Editing a nanobody against a Gordonia nucleotidyl transferase domain

The surface this nanobody covers is a patch of beta strands bordered by helices and loops, with a mix of hydrophobic, aromatic and charged side chains. It belongs to a polymerase nucleotidyl transferase domain-containing protein from Gordonia rhizosphera. All structures and binding outcomes here are computational predictions, not measurements.

Target sequence: MTRTNFCPATTIDGVDEAQMTVTADTTRLRGALATHADEVAEALSAAGVVHAHLFGSVARGDASADSDIDIYVVFSDTTPGRILMTTGGLTERLRRITNVRVDVVDETLGDPRVLETARKDLIPLESILT

Starting nanobody: EVQLVESGGGTVQPGGSLRLSCEVSGTFIEIYDTGWDRQAPGKQRELVATIKSDGSTEYADSVKGRFAISRDKDKNTVYLEMNNLKPEDTAVYYCDVKRQYVLLPGTERSWGQGTQVTVSS

Co-folded model of the target and the binder:
């Protein structure tokens, strides 16, 4: 199974980033975004997102069947009340577009512990949508 | 919003050294390209040093071997160590962050108010 890592030991730490191997679930989840790239881009633009990154297991390449797509966003309008409403609406719209679980965390109001964990994995969302 | 605060400038004699600091808030410095530009009076702003998201560094030819860029992720701070300073290094130094727009061409650049470096006898 080439998608779990071609290394004999199915390594959970894809920290050897030079090996381009990702799990089959990673490919499926990235594909859910890429297949609907225009609708995803429209959802991000309509929400006022100016920068976006993928994080978590889908960004690392070690996603499993139960994994969510985790997205870190920066909004142009940082008004806290608007961030809360916009994050919720964006999350629901992305779940509808991709038909998989999506979680969105924003730079301004995101849980600091989630943001610190995300910081380790961030990759530009554009790298998978193009 | 990204904010950058430069410090560490001053007046030194030729051959002297300074260390500039740039505290960044509102983003994570290691996921973007960060660096230093400078602008001398009456001249165009020029790139001095860049540290890329992958950690690689680039320098203007005029400063290679004398300047070293670095960063501290825990402090979210970018540094420029300047050694063997010359009068030609006199300028206002600006720290910057370059953030790629999602799915659009172009880059958002943010930089601070700058810190003065003066090299004179």
């Amino acid at each position: 199974m080439t998608r779990t890592n071609f290394c004999p030991a199915t390594t959970i730490d894809g920290v050897d980033e030079a090996q381009m191997t990702v799990t089959a679930d990673t490919t499926r989840l990235r594909g859910a975004l890429a297949t609907h790239a225009d609708e995803v881009a429209e959802a991000l633009s309509a929400a006022g997102v100016v920068h976006a990154h993928l994080f978590g297991s889908v960004a690392r390449g070690d996603a499993s069947a139960d994994s969510d797509i985790d997205i870190y966003v920066v909004f142009s309008d940082t008004t806290p009340g608007r961030i809360l409403m916009t994050t919720g609406g964006l999350t629901e719209r992305l779940r509808r577009i991709t038909n998989v679980r999506v979680d969105v965390v924003d730079e301004t109001l995101g849980d600091p512990r989630v943001l610190e964990t995300a910081r380790k994995d961030l990759i530009p969302l554009e790298s998978i949508l193009t | 919003e990204v904010q950058l605060v430069e410090s560490g400038g001053g007046t030194v004699q030729p051959g002297g050294s300074l260390r500039l600091s740039c505290e960044v808030s509102g983003t994570f410095i290691e996921i973007y390209d960060t660096g230093w530009d400078r602008q001398a009076p009456g001249k165009q702003r020029e790139l001095v040093a860049t540290i890329k998201s992958d950690g690689s560094t680039e320098y203007a030819d005029s400063v290679k071997g004398r300047f070293a860029i670095s960063r501290d992720k825990d402090k979210n701070t970018v540094y420029l160590e300047m050694n063997n300073l010359k009068p030609e290094d006199t300028a206002v130094y600006y720290c910057d962050v370059k953030r790629q727009y999602v799915l659009l061409p172009g880059t958002e650049r943010s930089w601070g108010q700058g810190t003065q470096v003066t090299v004179s006898s």

Residues are numbered sequentially along each chain, without an antibody numbering scheme. The nanobody reaches the target mainly through its CDR1 and CDR3 loops. Each mutant is built on, and compared with, the current lead, which is initially the starting design.

Would L103D, in CDR3, hurt the binder's grip on the target?

Result: Yes, binding is predicted to weaken sharply. Leu103 rests against Ala41 in a target helix, whereas the aspartate mutant has no reliable modelled pose. A negative charge probably suits this spot poorly, with a nonpolar alanine and the target's acidic Glu126 nearby.

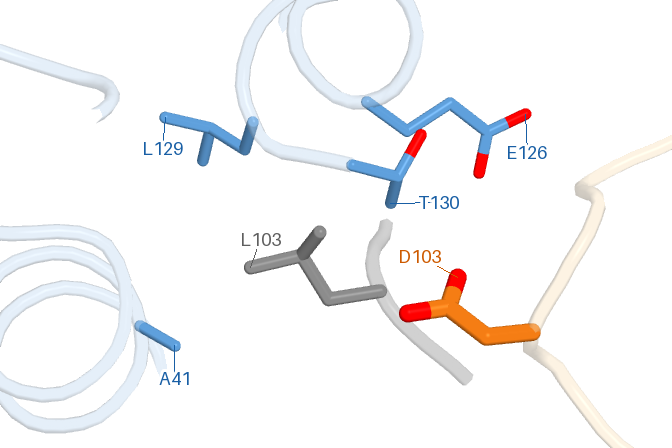
L103D is laid onto the earlier pose near target Ala41, Glu126 and Leu129, with the old side chain gray, the new one orange and target residues blue. Dashes in these pictures mark polar contacts in a single prediction; some don't hold up in repeat predictions, and the text doesn't count them.

Is the CDR1 mutant T27Q worse at binding than the current lead?

Result: Yes, it is predicted to be worse. Thr27 hydrogen-bonds to the target's Glu107, which the longer glutamine only grazes. The binder's Tyr32 picks up a bond to Glu107 but leaves target His53, and CDR3 loses some packing. Threonine's short reach seems to fit better.

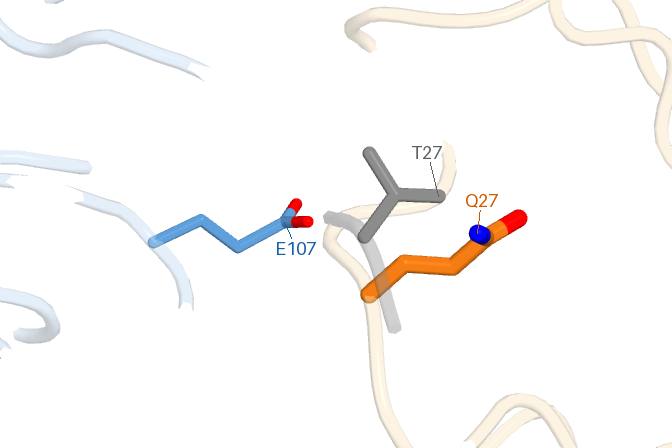
T27Q is shown beside target Glu107.

How does I31R, also in CDR1, compare with the current lead?

Result: It probably underperforms by a wide margin. Ile31 nestles against the target's His53 and Leu122, and with arginine no dependable complex emerges. A long, charged side chain is likely a poor substitute for compact hydrophobic packing.

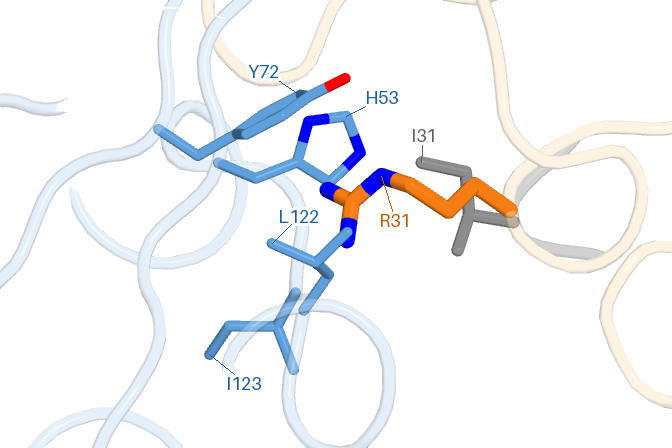
I31R is laid onto the earlier pose among target His53, Tyr72, Leu122 and Ile123.

What does R99T, in CDR3, do to recognition of the target?

Result: Predicted recognition suffers badly. Arg99 lies against the target's His51 and forms a salt bridge with Glu107. Threonine has neither the charge nor the length for that bridge, which may be why the mutant cannot be placed with confidence.

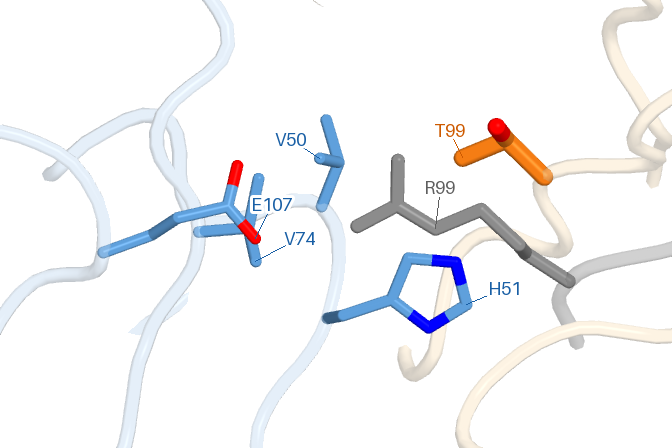
R99T is shown with target Val50, His51, Val74 and Glu107.

Does G26P, in CDR1, bring about stronger binding?

Result: Yes, stronger binding is predicted. Gly26 hardly reaches the target's Glu107, while the proline ring settles against it. Proline also restricts the backbone, so it may steady the loop beside the binder's Thr27. This mutant becomes the current lead, and G26P is carried forward.

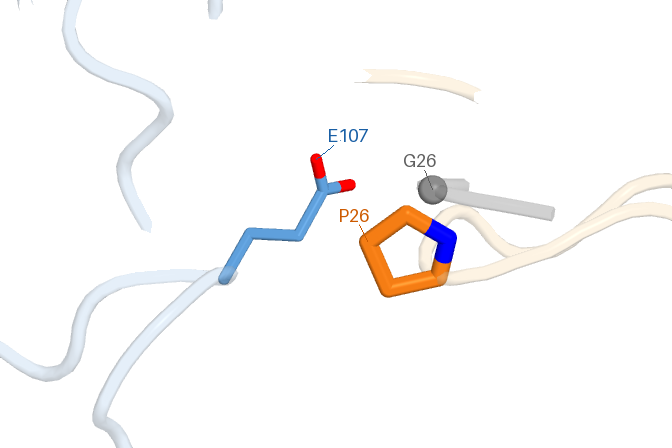
G26P is shown next to target Glu107.

What is the likely effect of R99L?

Result: Likely a large loss in binding. Leucine gives up the salt bridge to the target's Glu107 and only brushes His51. Despite some new packing elsewhere, the binder's Pro26 also loses its hold on Glu107, and Ile31 its hold on Leu122. With threonine and leucine both faring poorly, arginine's charge and reach appear to be what matter.

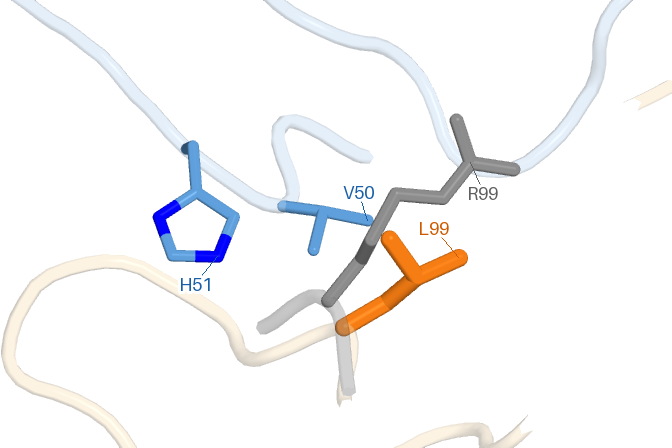
R99L is shown near target Val50 and His51, with the old binder laid onto the new pose.

Would Y101K, in CDR3, loosen the binder's hold?

Result: Yes, it should weaken binding. In the current lead, the Tyr101 ring leans on Val50 in a target strand. Lysine merely skims Val50, His51 and Glu126, forming no salt bridge. A flexible chain apparently cannot replace the ring's broad face.

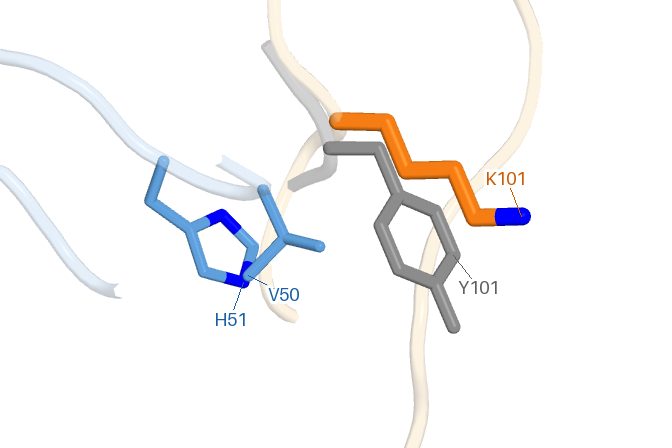
Y101K is shown beside target Val50 and His51.

Is E30Y, in CDR1, a worse binder than the current lead?

Result: Yes, it is predicted to be far worse. Glu30 lies along the target's helical Arg119 and pairs with its charge. The tyrosine mutant yields no trustworthy pose, suggesting that an aromatic ring cannot stand in for this salt bridge.

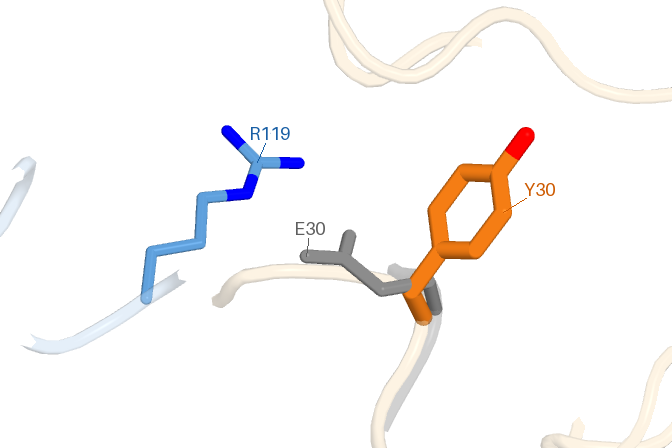
E30Y is laid onto the earlier pose beside target Arg119.

How does L103N measure up against the current lead?

Result: It probably binds about as well. Asparagine keeps leucine's contact with the target's Ala41 and adds a hydrogen bond to that residue's backbone, perhaps offsetting the loss of hydrophobic character. Since asparagine closely resembles aspartate in shape, charge is the likely cause of the earlier L103D loss. The current lead keeps leucine.

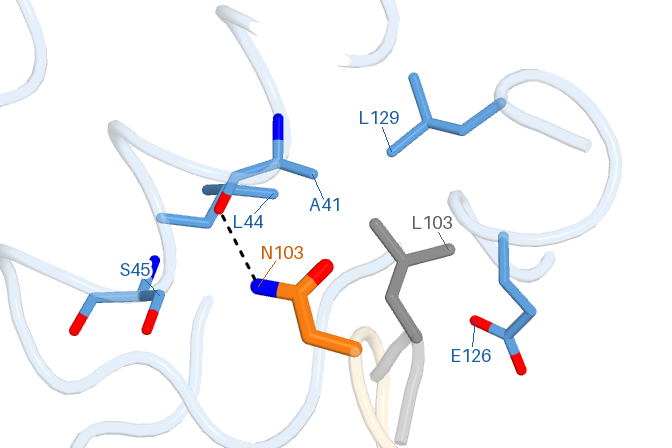
L103N is shown among target Ala41, Leu44, Ser45, Glu126 and Leu129.

How does F28Y, in CDR1, affect recognition?

Result: Recognition is predicted to fall steeply. Phe28 tucks among the target's Tyr72, Leu115, Arg119 and Leu122. Tyrosine adds only a hydroxyl, yet leaves no convincing bound arrangement. The pocket may lack room for that group or a partner to bond with it.

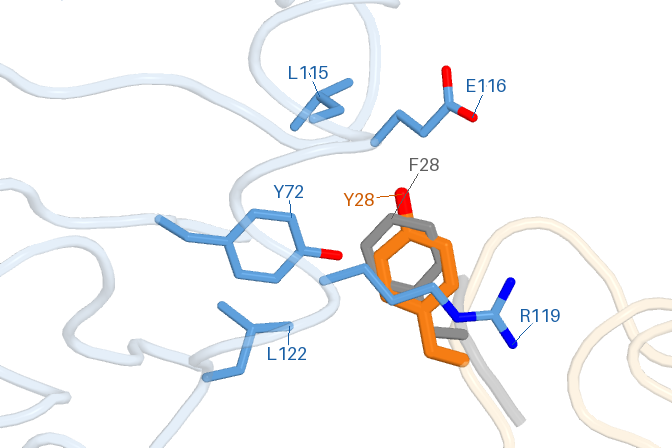
F28Y is shown amid target Tyr72, Leu115, Glu116, Arg119 and Leu122.

Does the neighbouring edit I29E strengthen binding?

Result: No, predicted binding is much weaker. Ile29 has only a glancing contact with the target's Arg119, but the glutamate mutant finds no reliable pose. The contacts do not explain so large a loss. Isoleucine may support the shape of CDR1, or the new charge may be unwelcome near target Glu116.

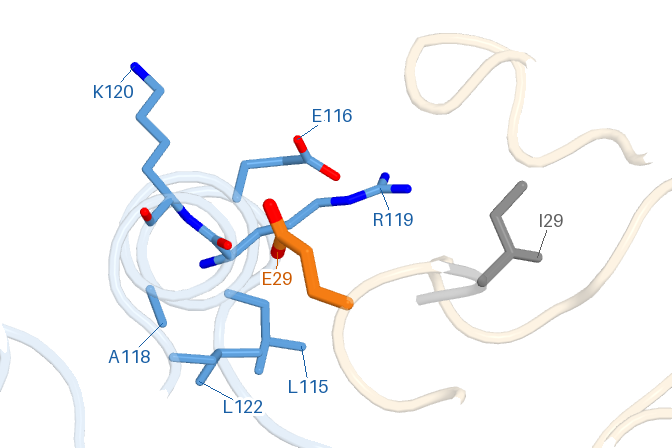
I29E is laid onto the earlier pose near target Leu115, Glu116, Arg119 and Lys120.

What is L103R likely to do?

Result: Likely a loss in binding. Arginine retains leucine's contact with the target's Ala41, reaches Leu129 and forms a salt bridge with Asp38, while the binder's Val102 slips off Val49. The added contacts do not account for the drop, though holding a charge against nonpolar residues may cost more than the bridge repays.

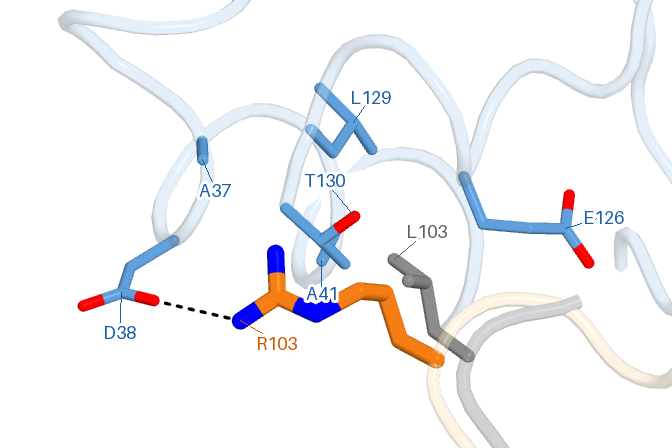
L103R is shown near target Asp38, Ala41, Glu126 and Leu129.

Would Y32V, in CDR1, hurt the binder's grip?

Result: Yes, it is expected to weaken binding greatly. Tyr32 sits against His53 in a target strand, and with valine the complex cannot be modelled with confidence. The short, branched side chain probably cannot span the distance the ring covers.

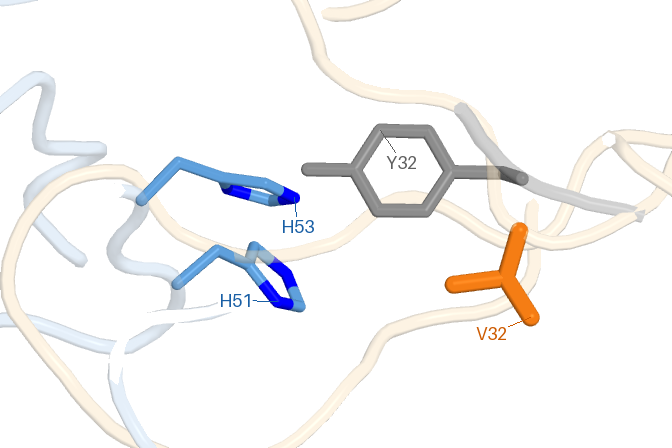
Y32V is laid onto the earlier pose beside target His51 and His53.

Does F28E bind less well than the current lead?

Result: Yes, far less well by prediction. Glutamate replaces the ring held by the target's Tyr72, Leu115, Arg119 and Leu122, and no credible pose remains, even with Arg119 as a possible charge partner. Taken with F28Y, this suggests a pocket that wants a wholly nonpolar occupant.

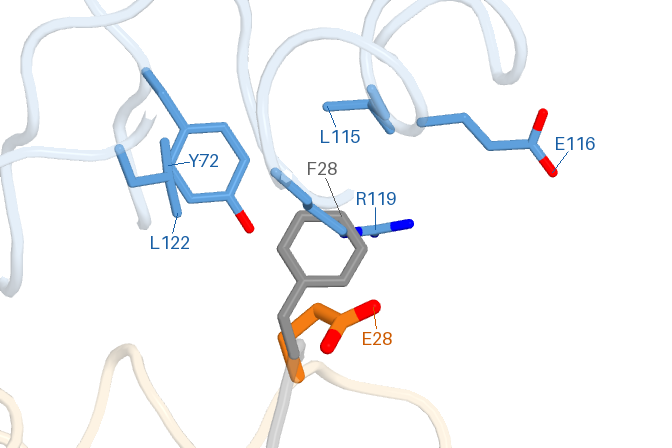
F28E is shown amid target Tyr72, Leu115, Glu116, Arg119 and Leu122.

How does Y32A compare with the current lead?

Result: It probably underperforms. Alanine loses tyrosine's contact with the target's His53 and makes no lasting replacement. The binder's Val102 also loses packing against Val49 and Val50, and its Glu108 no longer bonds to His51. Both edits at position 32 point to the value of the ring, though the contacts leave unclear why alanine costs less than valine.

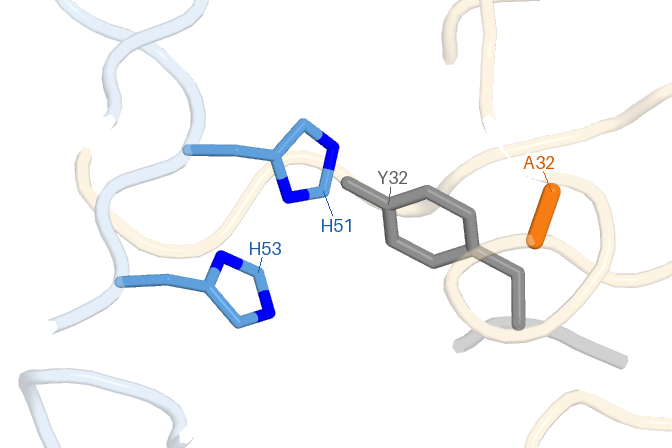
Y32A is shown beside target His51 and His53.

What happens to recognition with Y101N?

Result: Recognition is predicted to suffer. Where tyrosine presses against the target's Val50, asparagine makes only faint contact with Val50 and His51. As with lysine, the missing aromatic surface is the likely cause.

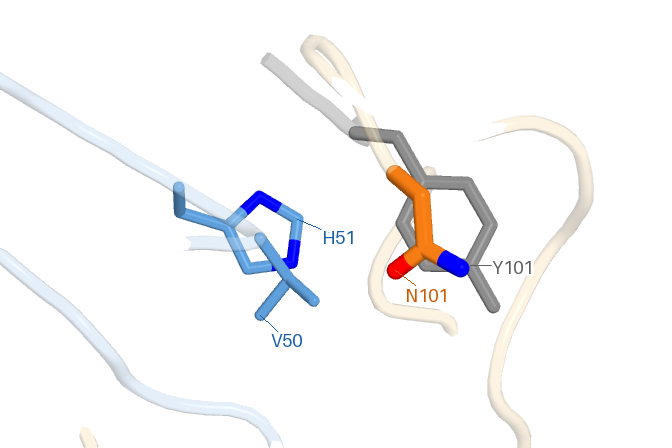
Y101N is shown beside target Val50 and His51.

Does L103F give stronger binding than the current lead?

Result: Yes, much stronger binding is predicted. Leucine's packing is confined to the target's Ala41, whereas phenylalanine also engages Leu44, Val49, His51, Ala52 and Leu129, and gains a backbone hydrogen bond with Ser45. The ring appears to fill a largely hydrophobic hollow between helices and strand.

The binder adjusts around it: Leu104 meets target Ser45, Tyr32 moves from His53 to His51, and Val102 trades packing against Val49 and Val50 for Glu126. This mutant becomes the current lead, carrying both G26P and L103F.

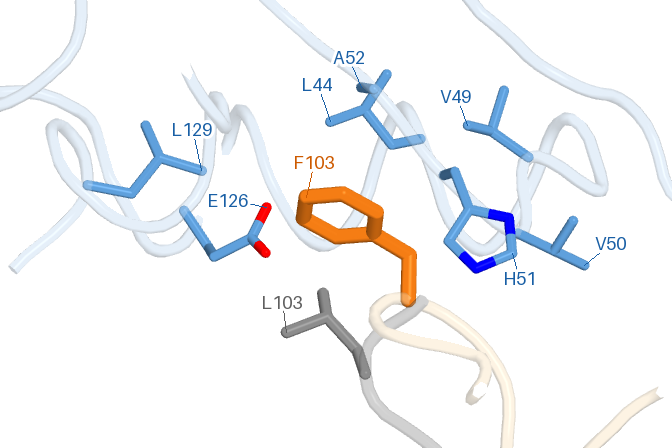
L103F is shown among target Leu44, Val49, His51, Ala52 and Leu129, with the old binder laid onto the new pose.

What effect is T27R likely to have?

Result: Likely a loss in binding. Arginine replaces threonine's hydrogen bond to the target's Glu107 with a salt bridge. However, the binder's Arg99 loses its own bridge there and turns to Glu126 and His51, while Gln100 loses its backbone bond with His51. The arginines may be competing for Glu107. As with glutamine, a longer side chain seems to unsettle the surrounding contacts.

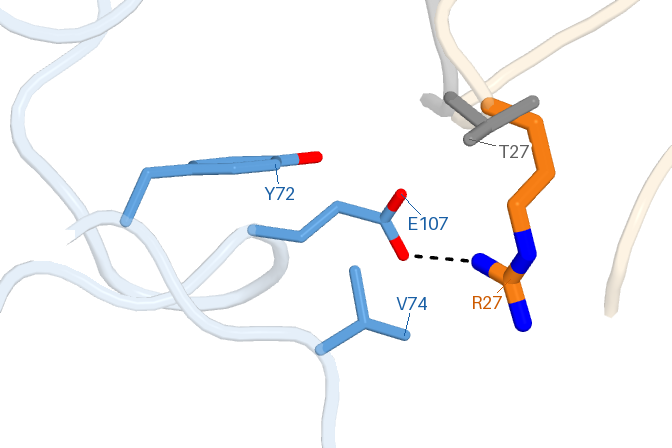
T27R is shown near target Tyr72, Val74 and Glu107.

The best design overall is G26P/L103F. It is predicted to bind far better than the starting nanobody, and its interface is modelled with confidence.

Final sequence: EVQLVESGGGTVQPGGSLRLSCEVSPTFIEIYDTGWDRQAPGKQRELVATIKSDGSTEYADSVKGRFAISRDKDKNTVYLEMNNLKPEDTAVYYCDVKRQYVFLPGTERSWGQGTQVTVSS

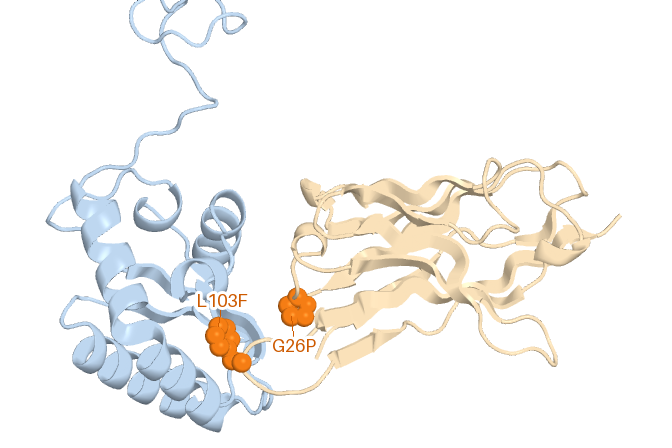
The final complex is shown with the target pale blue, the binder pale orange and the side chains changed by G26P/L103F as orange spheres.

For this target, the predictions favor a phenylalanine in each of two hydrophobic sites: binder Phe28 among target Tyr72, Leu115, Arg119 and Leu122, and binder Phe103 in the hollow lined by Ala41, Leu44, Val49 and Leu129. Between them, the binder does best with hydrophobic Ile31 against Leu122 and the rings of Tyr32 and Tyr101 over the strand bearing Val50 and His51. Backbone hydrogen bonds from the binder's Gln100 and Val102 to that strand are also present, though untested by edits.

The predictions also favor keeping two salt bridges, binder Glu30 to target Arg119 and binder Arg99 to target Glu107, with compact Pro26 and Thr27 alongside Glu107. They argue against charge at binder positions 28, 29, 31 and 103, a hydroxyl on the ring at 28, longer side chains at 27, and removing the rings at 32 and 101. The largest predicted gain comes from filling nonpolar space, while the new salt bridges made by arginine at 27 and 103 both accompany weaker predicted binding.